# Minibinder mutations against a TonB C-terminal domain-containing protein

The target was a TonB C-terminal domain-containing protein from an unclassified Sphingopyxis.

Target sequence: MKSGAILMAGMLALMATPGAAQSLAQAPVPKGIPNTWIDIMGAPQEMQDRLIGQRRDIRFTLAVGATGRPTGCTHNGSDALGRDVGALTCEQAMRRARFTPAADAAGNPVAGQWSGRAVWCYGDSCLHR

Starting binder: QKYPFVYIYFESKEDKKKVLKILKKEFPEFKEFFEEILEKDEEKNEIFAYYLNQFLYYIRRRR

Structure prediction before any mutation:
Amino acid sequence: MKSGAILMAGMLALMATPGAAQSLAQAPVPKGIPNTWIDIMGAPQEMQDRLIGQRRDIRFTLAVGATGRPTGCTHNGSDALGRDVGALTCEQAMRRARFTPAADAAGNPVAGQWSGRAVWCYGDSCLHR
Amino acid sequence: QKYPFVYIYFESKEDKKKVLKILKKEFPEFKEFFEEILEKDEEKNEIFAYYLNQFLYYIRRRR
Repeated sequence: MKSGAILMAGMLALMATPGAAQSLAQAPVPKGIPNTWIDIMGAPQEMQDRLIGQRRDIRFTLAVGATGRPTGCTHNGSDALGRDVGALTCEQAMRRARFTPAADAAGNPVAGQWSGRAVWCYGDSCLHR
Repeated sequence: QKYPFVYIYFESKEDKKKVLKILKKEFPEFKEFFEEILEKDEEKNEIFAYYLNQFLYYIRRRR
């Protein structure tokens, strides 16, 4: 008759840190220097003239695909000038921005978001709020 | 000088450090400018962004 022995099962202490998987999702990281995405010379002269005596601080958010390319852009421009320079901000960023894409905990590229601020200004208003 | 500008405003010191690393790699001849003007420990990211914009404007006009 075979004797049954109760083997102590090796206890693997699986120390799963609860925040590791979520905190390891990497946000999209801009390639290069984001200031190069947006150029005042991309604005029509009429738009540049409208900035005289004006300042608009445009917050914008890029949806960034798993390829590292922007797939969408929103902005907070709300008056006529703000909407126009906000649209220019998004138009140029959509064309020029490139990212290392966001990554999930396994390192796979996934969609993500990146937010920035573009300040449209004229002369002295560029340093004064 | 009375010209329109647009520049990106940085939210974090880490983003500033990444940009400075790129600039030093791409434009080593301007290292002293980056160290004296852009690397100062100023909490106002607007000044950093303004001088960075001035530098980028200068580079685009250089031949």

Every structure and binding outcome here comes from computation, not from experiment.

## Trial 1: Tyr9 to Val

Binder Tyr9, just past the binder's strand, paired backbones with target Arg117 and lay against it. In this model, Val appeared to improve binding over the starting design, and the variant became the current lead. Val kept both interactions, and binder Glu46 gained a salt bridge to target Arg117, though it also neared target Asp57. The smaller side chain may have made room for that bridge.

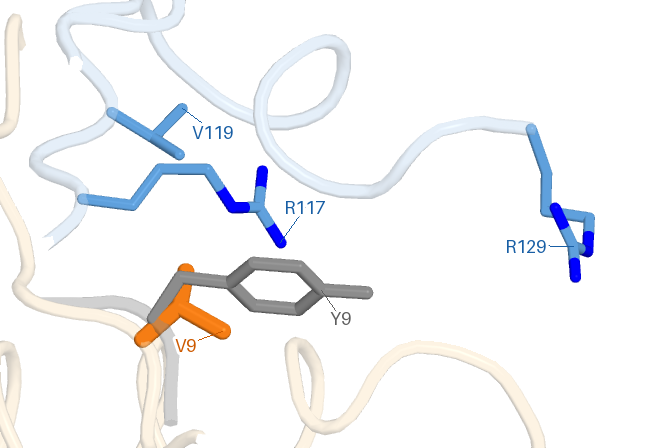
Tyr9 to Val near target Arg117, Val119 and Arg129, with the old side chain gray, the new one orange and target residues blue. Throughout, dashed lines are the polar contacts of just the one model drawn; the description keeps to bonds found in a majority of the models.

## Trial 2: Pro4 to Glu, Glu43 to Trp

Binder Pro4 rested on target Ile40, Gln48 and Tyr122, while binder Glu43 grazed target Arg129. Compared with the current lead, the variant showed a predicted loss of affinity and was dropped. Glu4 retained only target Tyr122, and Trp43 found no stable partner. Losing proline's compact, nonpolar fit is a plausible cause, though neither mutation was tested alone.

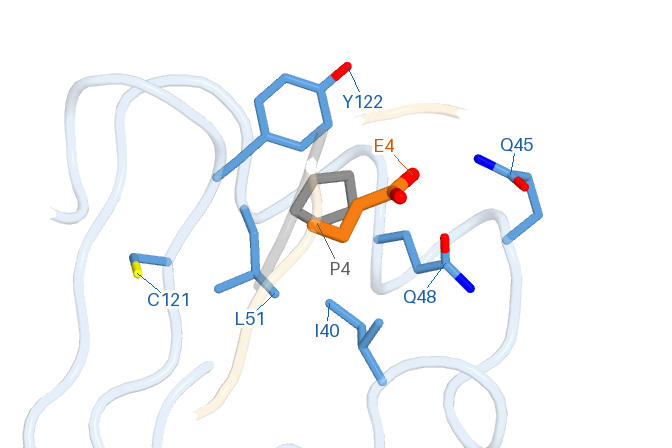
Pro4 to Glu near target Ile40, Gln48 and Tyr122.

## Trial 3: Ala49 to Arg

Helical binder Ala49 only brushed target Asn35. The predicted change in binding with Arg was a decrease, so Ala stayed. Arg made no lasting target contact, and the bridge from binder Glu46 to target Arg117 disappeared. A long, positive side chain may have disturbed that nearby pairing.

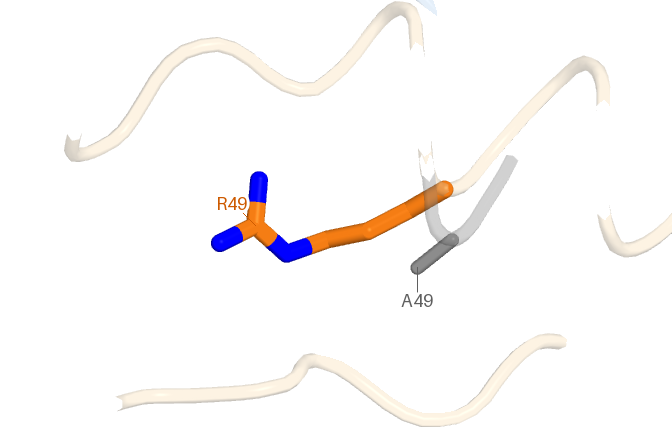
Ala49 to Arg, with no target residue close enough to draw.

## Trial 4: Val6 to Ala, Val9 to Ile

Binder Val6 sat against target Ile38, Asp39, Ile40 and Trp120, and binder Val9 against target Arg117. Set against the current lead, the pair was predicted to bind more weakly and was discarded. Ala6 lost target Asp39, while Ile9 added target Val119. Alanine may have underfilled a largely hydrophobic site, but Ile9 could share the blame.

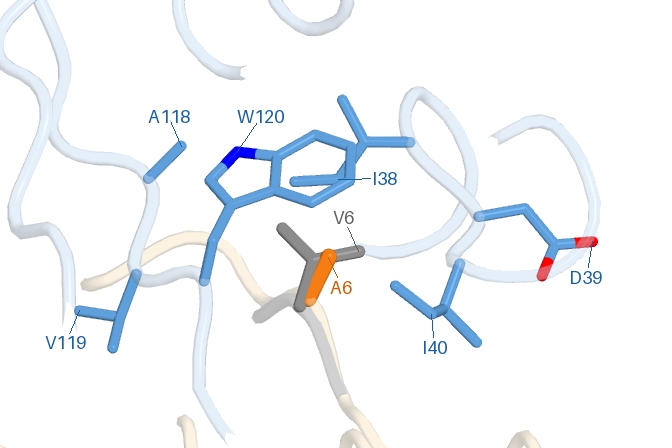
Val6 to Ala near target Ile38, Asp39, Ile40 and Trp120.

## Trial 5: Glu11 to Ser, Ile22 to Gln

Binder Glu11 formed salt bridges with target Arg59 and Arg117, and binder Ile22 touched target Gly32 and Ile33. In this model, the mutations left binding about the same, and neither was kept. Ser11 gave up the bridges, while Gln22 preserved its position's contacts. Those bridges may have been worth little, as is common where water competes for charges.

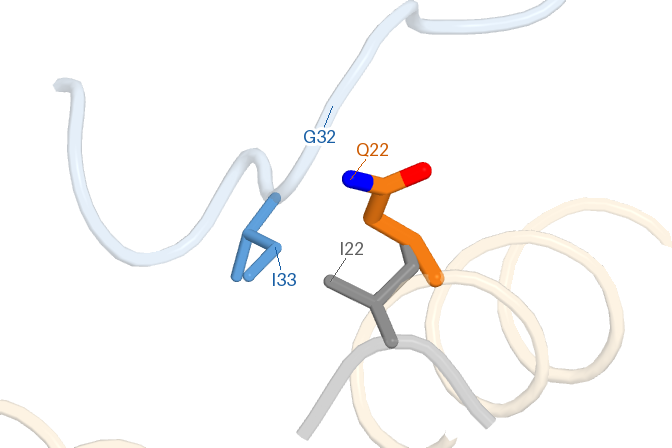
Ile22 to Gln beside target Gly32 and Ile33.

## Trial 6: Ala49 to Ser

Binder Ala49 had only its faint contact with target Asn35. Relative to the current lead, Ser brought no clear change in predicted affinity and was not adopted. It brushed the same residue, and its small size probably explains why it was tolerated better than Arg.

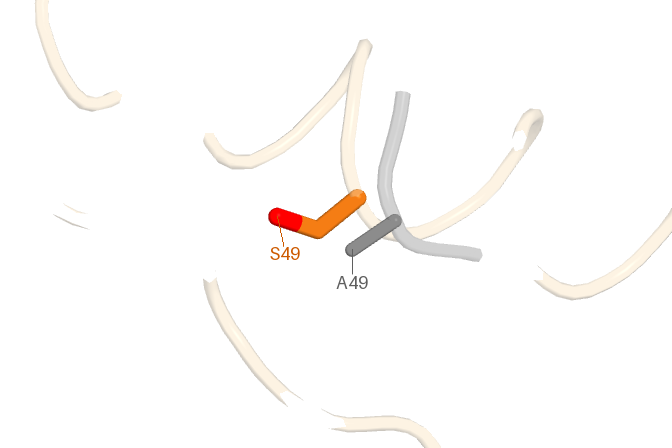
Ala49 to Ser, with no target residue within drawing range.

## Trial 7: Ile8 to Leu

Binder Ile8 lay against target Pro34, Asn35 and Ile38, its backbone hydrogen-bonded to Asn35. Predicted binding increased with Leu, making this the current lead. Leu kept the hydrogen bond and exchanged target Ile38 for Phe60 and Ala118. Branching farther from the backbone, it probably fitted this hydrophobic pocket better.

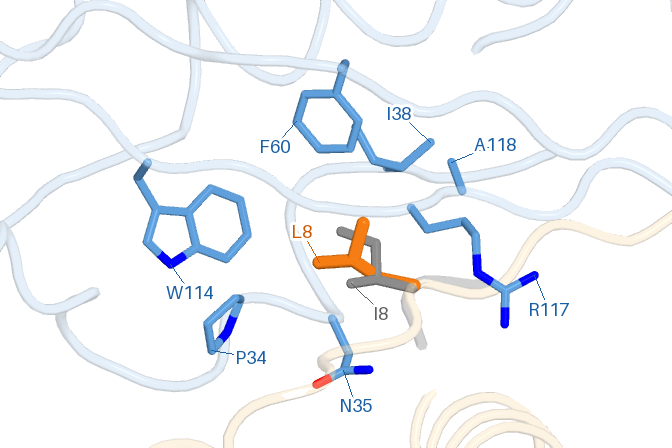
Ile8 to Leu among target Pro34, Asn35, Ile38, Phe60 and Ala118.

## Trial 8: Phe5 to Tyr, Leu8 to Trp, Glu46 to Gln, Leu52 to Met

Binder Phe5 paired backbones with target Cys121, and binder Leu8 occupied the pocket. Binder Glu46 bridged to target Arg55 and Arg117, and binder Leu52 touched target Asn35. This combination was predicted to be far weaker than the current lead and was rejected. No reliable bound arrangement emerged, so contacts could not identify the cause. Crowding by Trp8 and the missing charge at position 46 were both candidates.

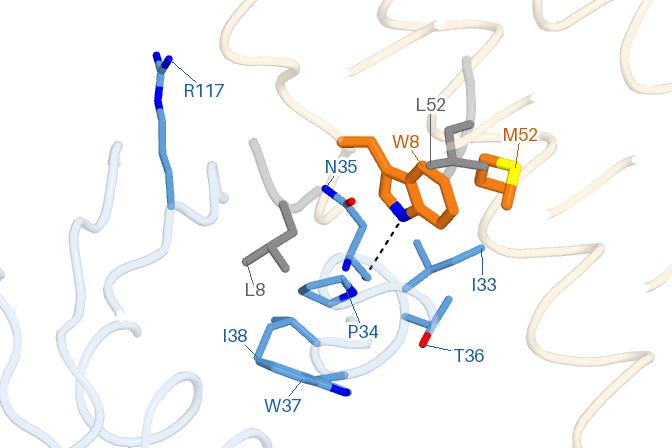
Leu8 to Trp and Leu52 to Met near target Pro34, Asn35, Ile38 and Arg117.

## Trial 9: Ala49 to Ser

In the Leu8 design, binder Ala49 had no consistent target contact. In this model, Ser again appeared to leave binding essentially unchanged, and Ala remained. Ser did not engage the target either, suggesting that these small residues were interchangeable here.

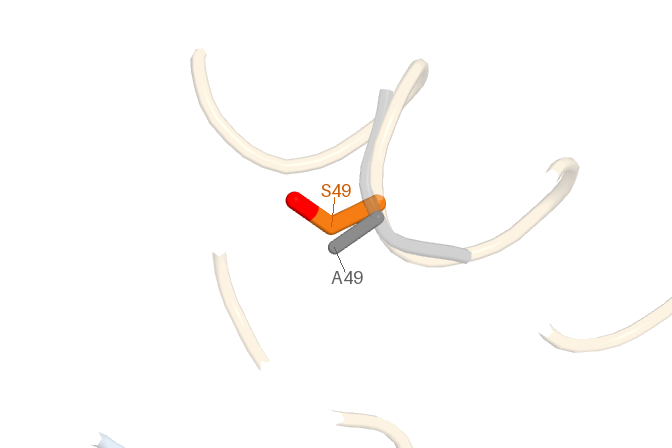
Ala49 to Ser, with no target residue near enough to show.

## Trial 10: Leu23 to Ser

Binder Leu23, in the first helix, leaned on target Ile33. Compared with the current lead, the Ser variant showed a large predicted loss of affinity and was dropped. The complex could not be modelled with confidence. A small polar residue may have removed hydrophobic cover from target Ile33, weakened the binder's own core, or both.

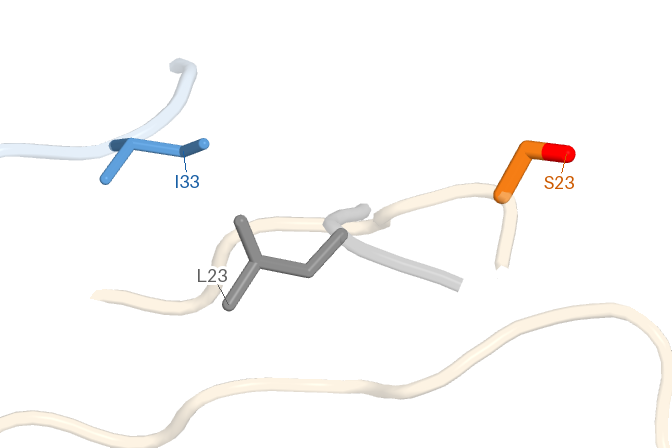
Leu23 to Ser beside target Ile33, with the variant laid onto the earlier design's pose.

## Trial 11: Ile22 to Glu

Neighboring binder Ile22 contacted target Gly32 and Ile33. The predicted change in binding with Glu was negligible, and Ile stayed. Glu held only target Gly32, while binder Val19 shifted from target Ile33 to Pro34. Having accepted both Gln and Glu, position 22 probably lay at the wet rim of the interface.

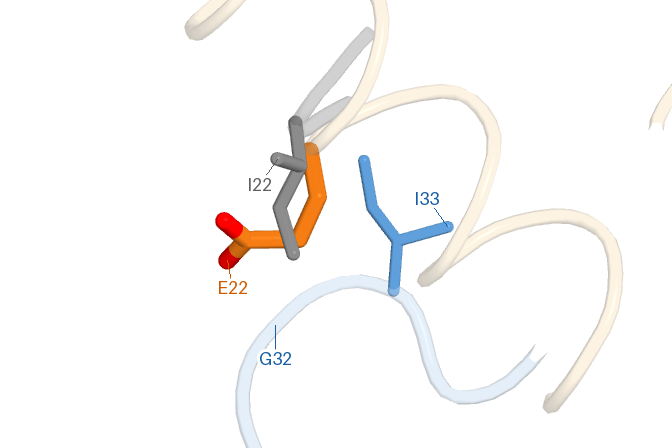
Ile22 to Glu beside target Gly32 and Ile33.

## Trial 12: Leu8 to Trp

Binder Leu8 touched target Pro34, Asn35, Phe60 and Ala118. Against the current lead, Trp alone was predicted to bind far more weakly and was rejected. It reached target Trp114 and Gly116 but lost Ala118 and the backbone hydrogen bond to Asn35. The large ring probably forced the backbone out of place, which could suffice to explain trial 8.

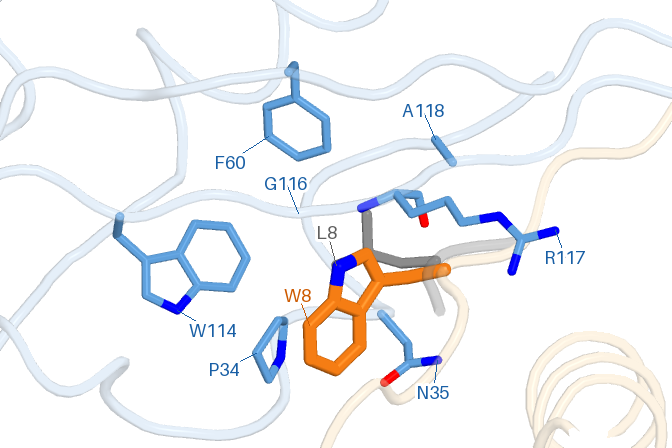
Leu8 to Trp among target Pro34, Asn35, Phe60, Trp114 and Gly116.

## Trial 13: Tyr3 to Gly, Phe5 to Tyr

Binder Tyr3 and Phe5 made backbone hydrogen bonds with target Gly123 and Cys121, respectively. In this model, the pair appeared to strengthen binding, and the variant became the current lead. Tyr5 kept its bond and settled against target Cys121 and Cys126, while binder Lys2 took over the bond to target Gly123. Glycine's flexibility may have let the chain end reseat, though the two effects were not separated.

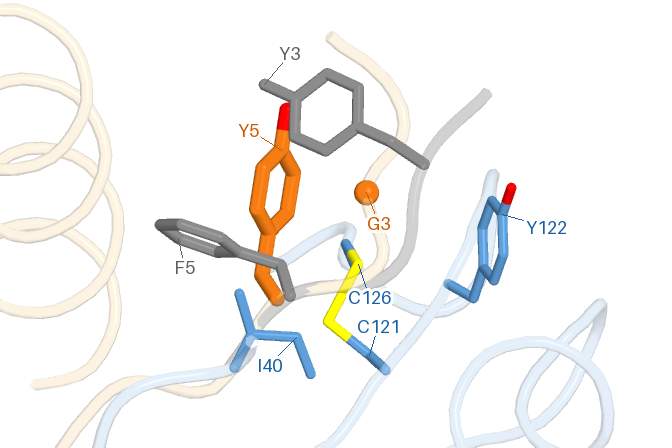
Phe5 to Tyr and Tyr3 to Gly near target Cys121, Tyr122 and Cys126.

## Trial 14: Phe10 to Val, Lys16 to Arg, Glu42 to Val, Ala49 to Ser

Binder Phe10 lay on target Pro34 and Asn35, whereas binder Lys16, Glu42 and Ala49 made no persistent target contacts. Relative to the current lead, the variant showed a predicted gain in affinity, and all four mutations were carried forward. Val10 merely grazed target Asn35, and the others remained uninvolved. Elsewhere, binder Pro4 gained target Leu51 and binder Tyr7 regained target Cys121, but other contacts were lost. These shifts did not clearly explain the gain.

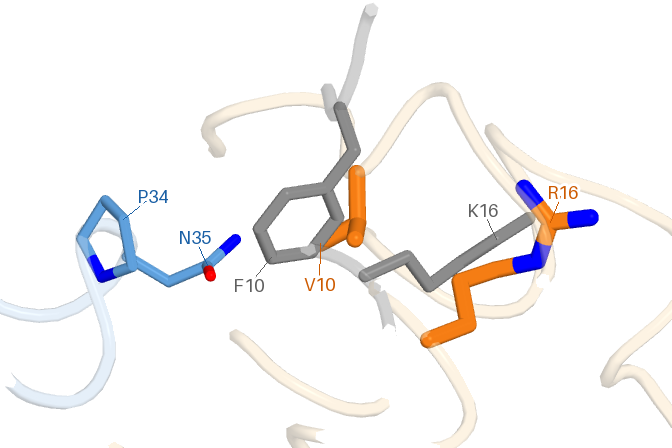
Phe10 to Val and Lys16 to Arg, shown with target Pro34 and Asn35.

## Trial 15: Gly3 to Ser, Glu46 to Ser

Binder Gly3 skimmed target Tyr122, and binder Glu46 bridged to target Arg55 and Arg117 despite nearby Asp57. Predicted binding decreased sharply, and both mutations were discarded. Ser3 took the backbone bond to target Gly123 from binder Lys2, while Ser46 lost the salt bridges. Removing the acid that complemented these arginines seems the likelier cause, although it was not isolated.

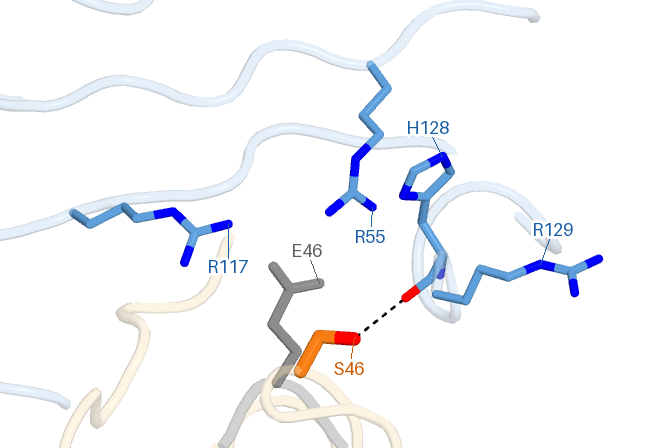
Glu46 to Ser near target Arg55, Arg117, His128 and Arg129.

## Trial 16: Tyr5 to Phe

Binder Tyr5 paired backbones with target Cys121 and touched target Cys126. The return to Phe was predicted to bind more strongly than the current lead, which it replaced. Phe kept the pairing but not the Cys126 contact. Binder Gly3 now bonded to target Gly123, and binder Asn53 formed hydrogen bonds with target Asn35. Removing the hydroxyl may have eased the overall fit, hinting that Gly3 had driven the gain in trial 13.

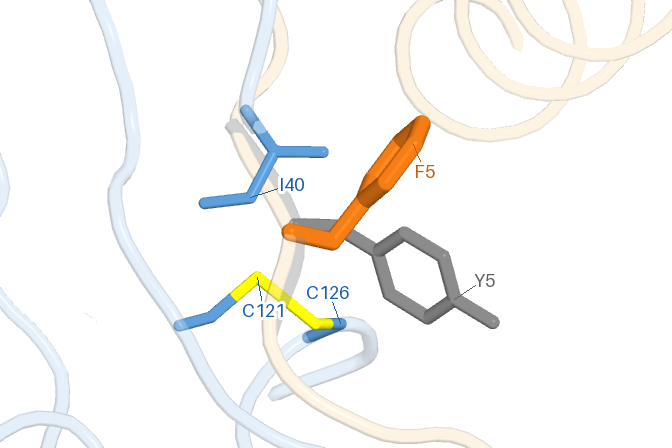
Tyr5 to Phe near target Ile40, Cys121 and Cys126.

## Trial 17: Val6 to Leu, Leu8 to Glu

Binder Val6 contacted target Ile38, Asp39, Ile40 and Trp120, and binder Leu8 contacted target Pro34, Asn35, Ile38 and Phe60. In this model, the mutations left binding far worse, and neither was kept. Leu6 retained its partners, but Glu8 lost target Pro34 and Phe60, and binder Asn53 lost its hydrogen bonds to target Asn35. Placing a charge in the hydrophobic pocket was probably costly, though Leu6 may have contributed.

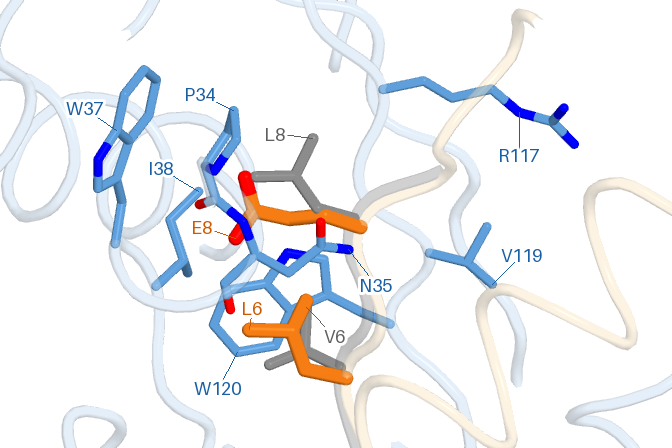
Leu8 to Glu and Val6 to Leu near target Pro34, Asn35, Ile38 and Trp120.

## Trial 18: Arg62 to Leu

Binder Arg62, near the chain's end, had no stable target partner. Compared with the current lead, Leu gave about the same predicted affinity and was not adopted. It also stayed clear of the target, which probably explains the indifference.

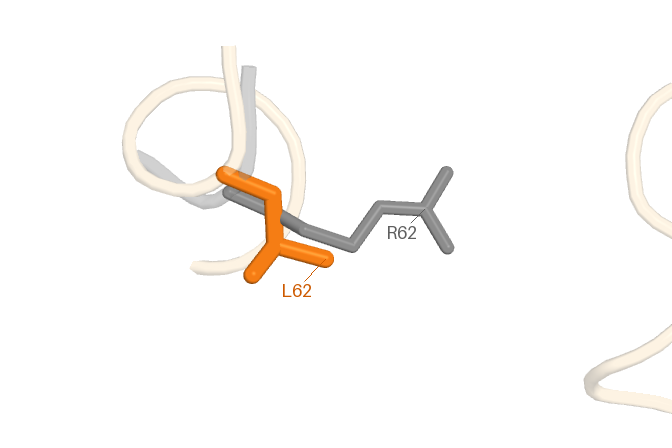
Arg62 to Leu, with no target residue close enough to draw.

## Trial 19: Lys2 to Asn, Tyr57 to Leu

Binder Lys2 brushed target Tyr122 and Gly123, while binder Tyr57 rested on target Ile40 and Met41. Predicted binding hardly changed, so the current lead stood. Asn2 and Leu57 made only glancing contacts, suggesting that the packing of Tyr57 was dispensable.

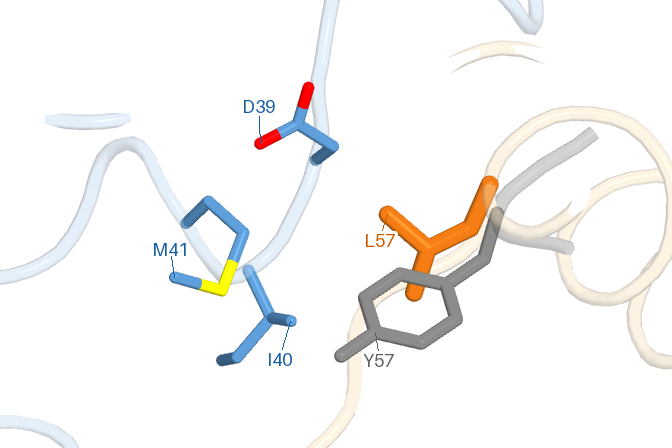
Tyr57 to Leu near target Asp39, Ile40 and Met41.

## The final design

The best design overall came from trial 16 and was predicted to bind far better than the start, with a confidently modelled interface. It carried Tyr3 to Gly, Ile8 to Leu, Tyr9 to Val, Phe10 to Val, Lys16 to Arg, Glu42 to Val and Ala49 to Ser.

Final binder: QKGPFVYLVVESKEDRKKVLKILKKEFPEFKEFFEEILEKDVEKNEIFSYYLNQFLYYIRRRR

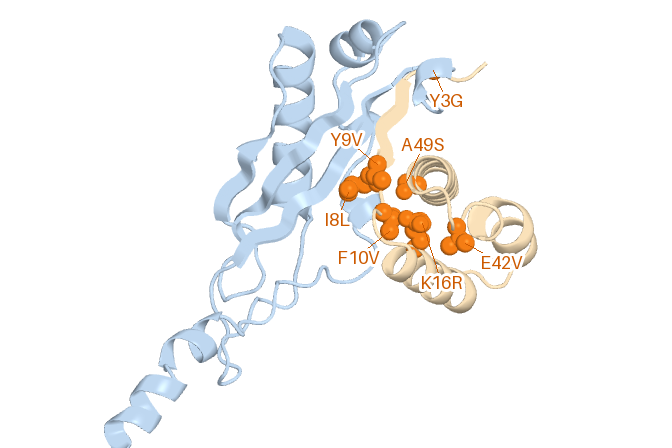
The final complex, with the target pale blue, the binder pale orange and side chains that differ from the start as orange spheres.

## What this target wants from a binder

The predictions favored a strand-like segment, binder residues 3 to 9, pairing its backbone with target Gly123, Cys121, Val119 and Arg117. Along it, they favored well-fitting nonpolar side chains: Pro4 against target Ile40 and Tyr122, Phe over Tyr at binder position 5, Val6 against target Ile38 and Trp120, Leu8 in the pocket by target Pro34 and Phe60, and Val over Tyr at binder position 9. Support for Pro4 and Val6 came only from combined mutations.

From the helices, the predictions favored hydrophobic Leu23 against target Ile33 and, less certainly, acidic Glu46 facing target Arg55 and Arg117. Binder positions 2, 11, 22, 57 and 62 tolerated the substitutions tried. The changes to avoid, by these predictions, were a bulky ring or probably a charge at binder position 8, a small polar residue at 23, Arg in place of a small residue at 49, and probably loss of the acid at 46.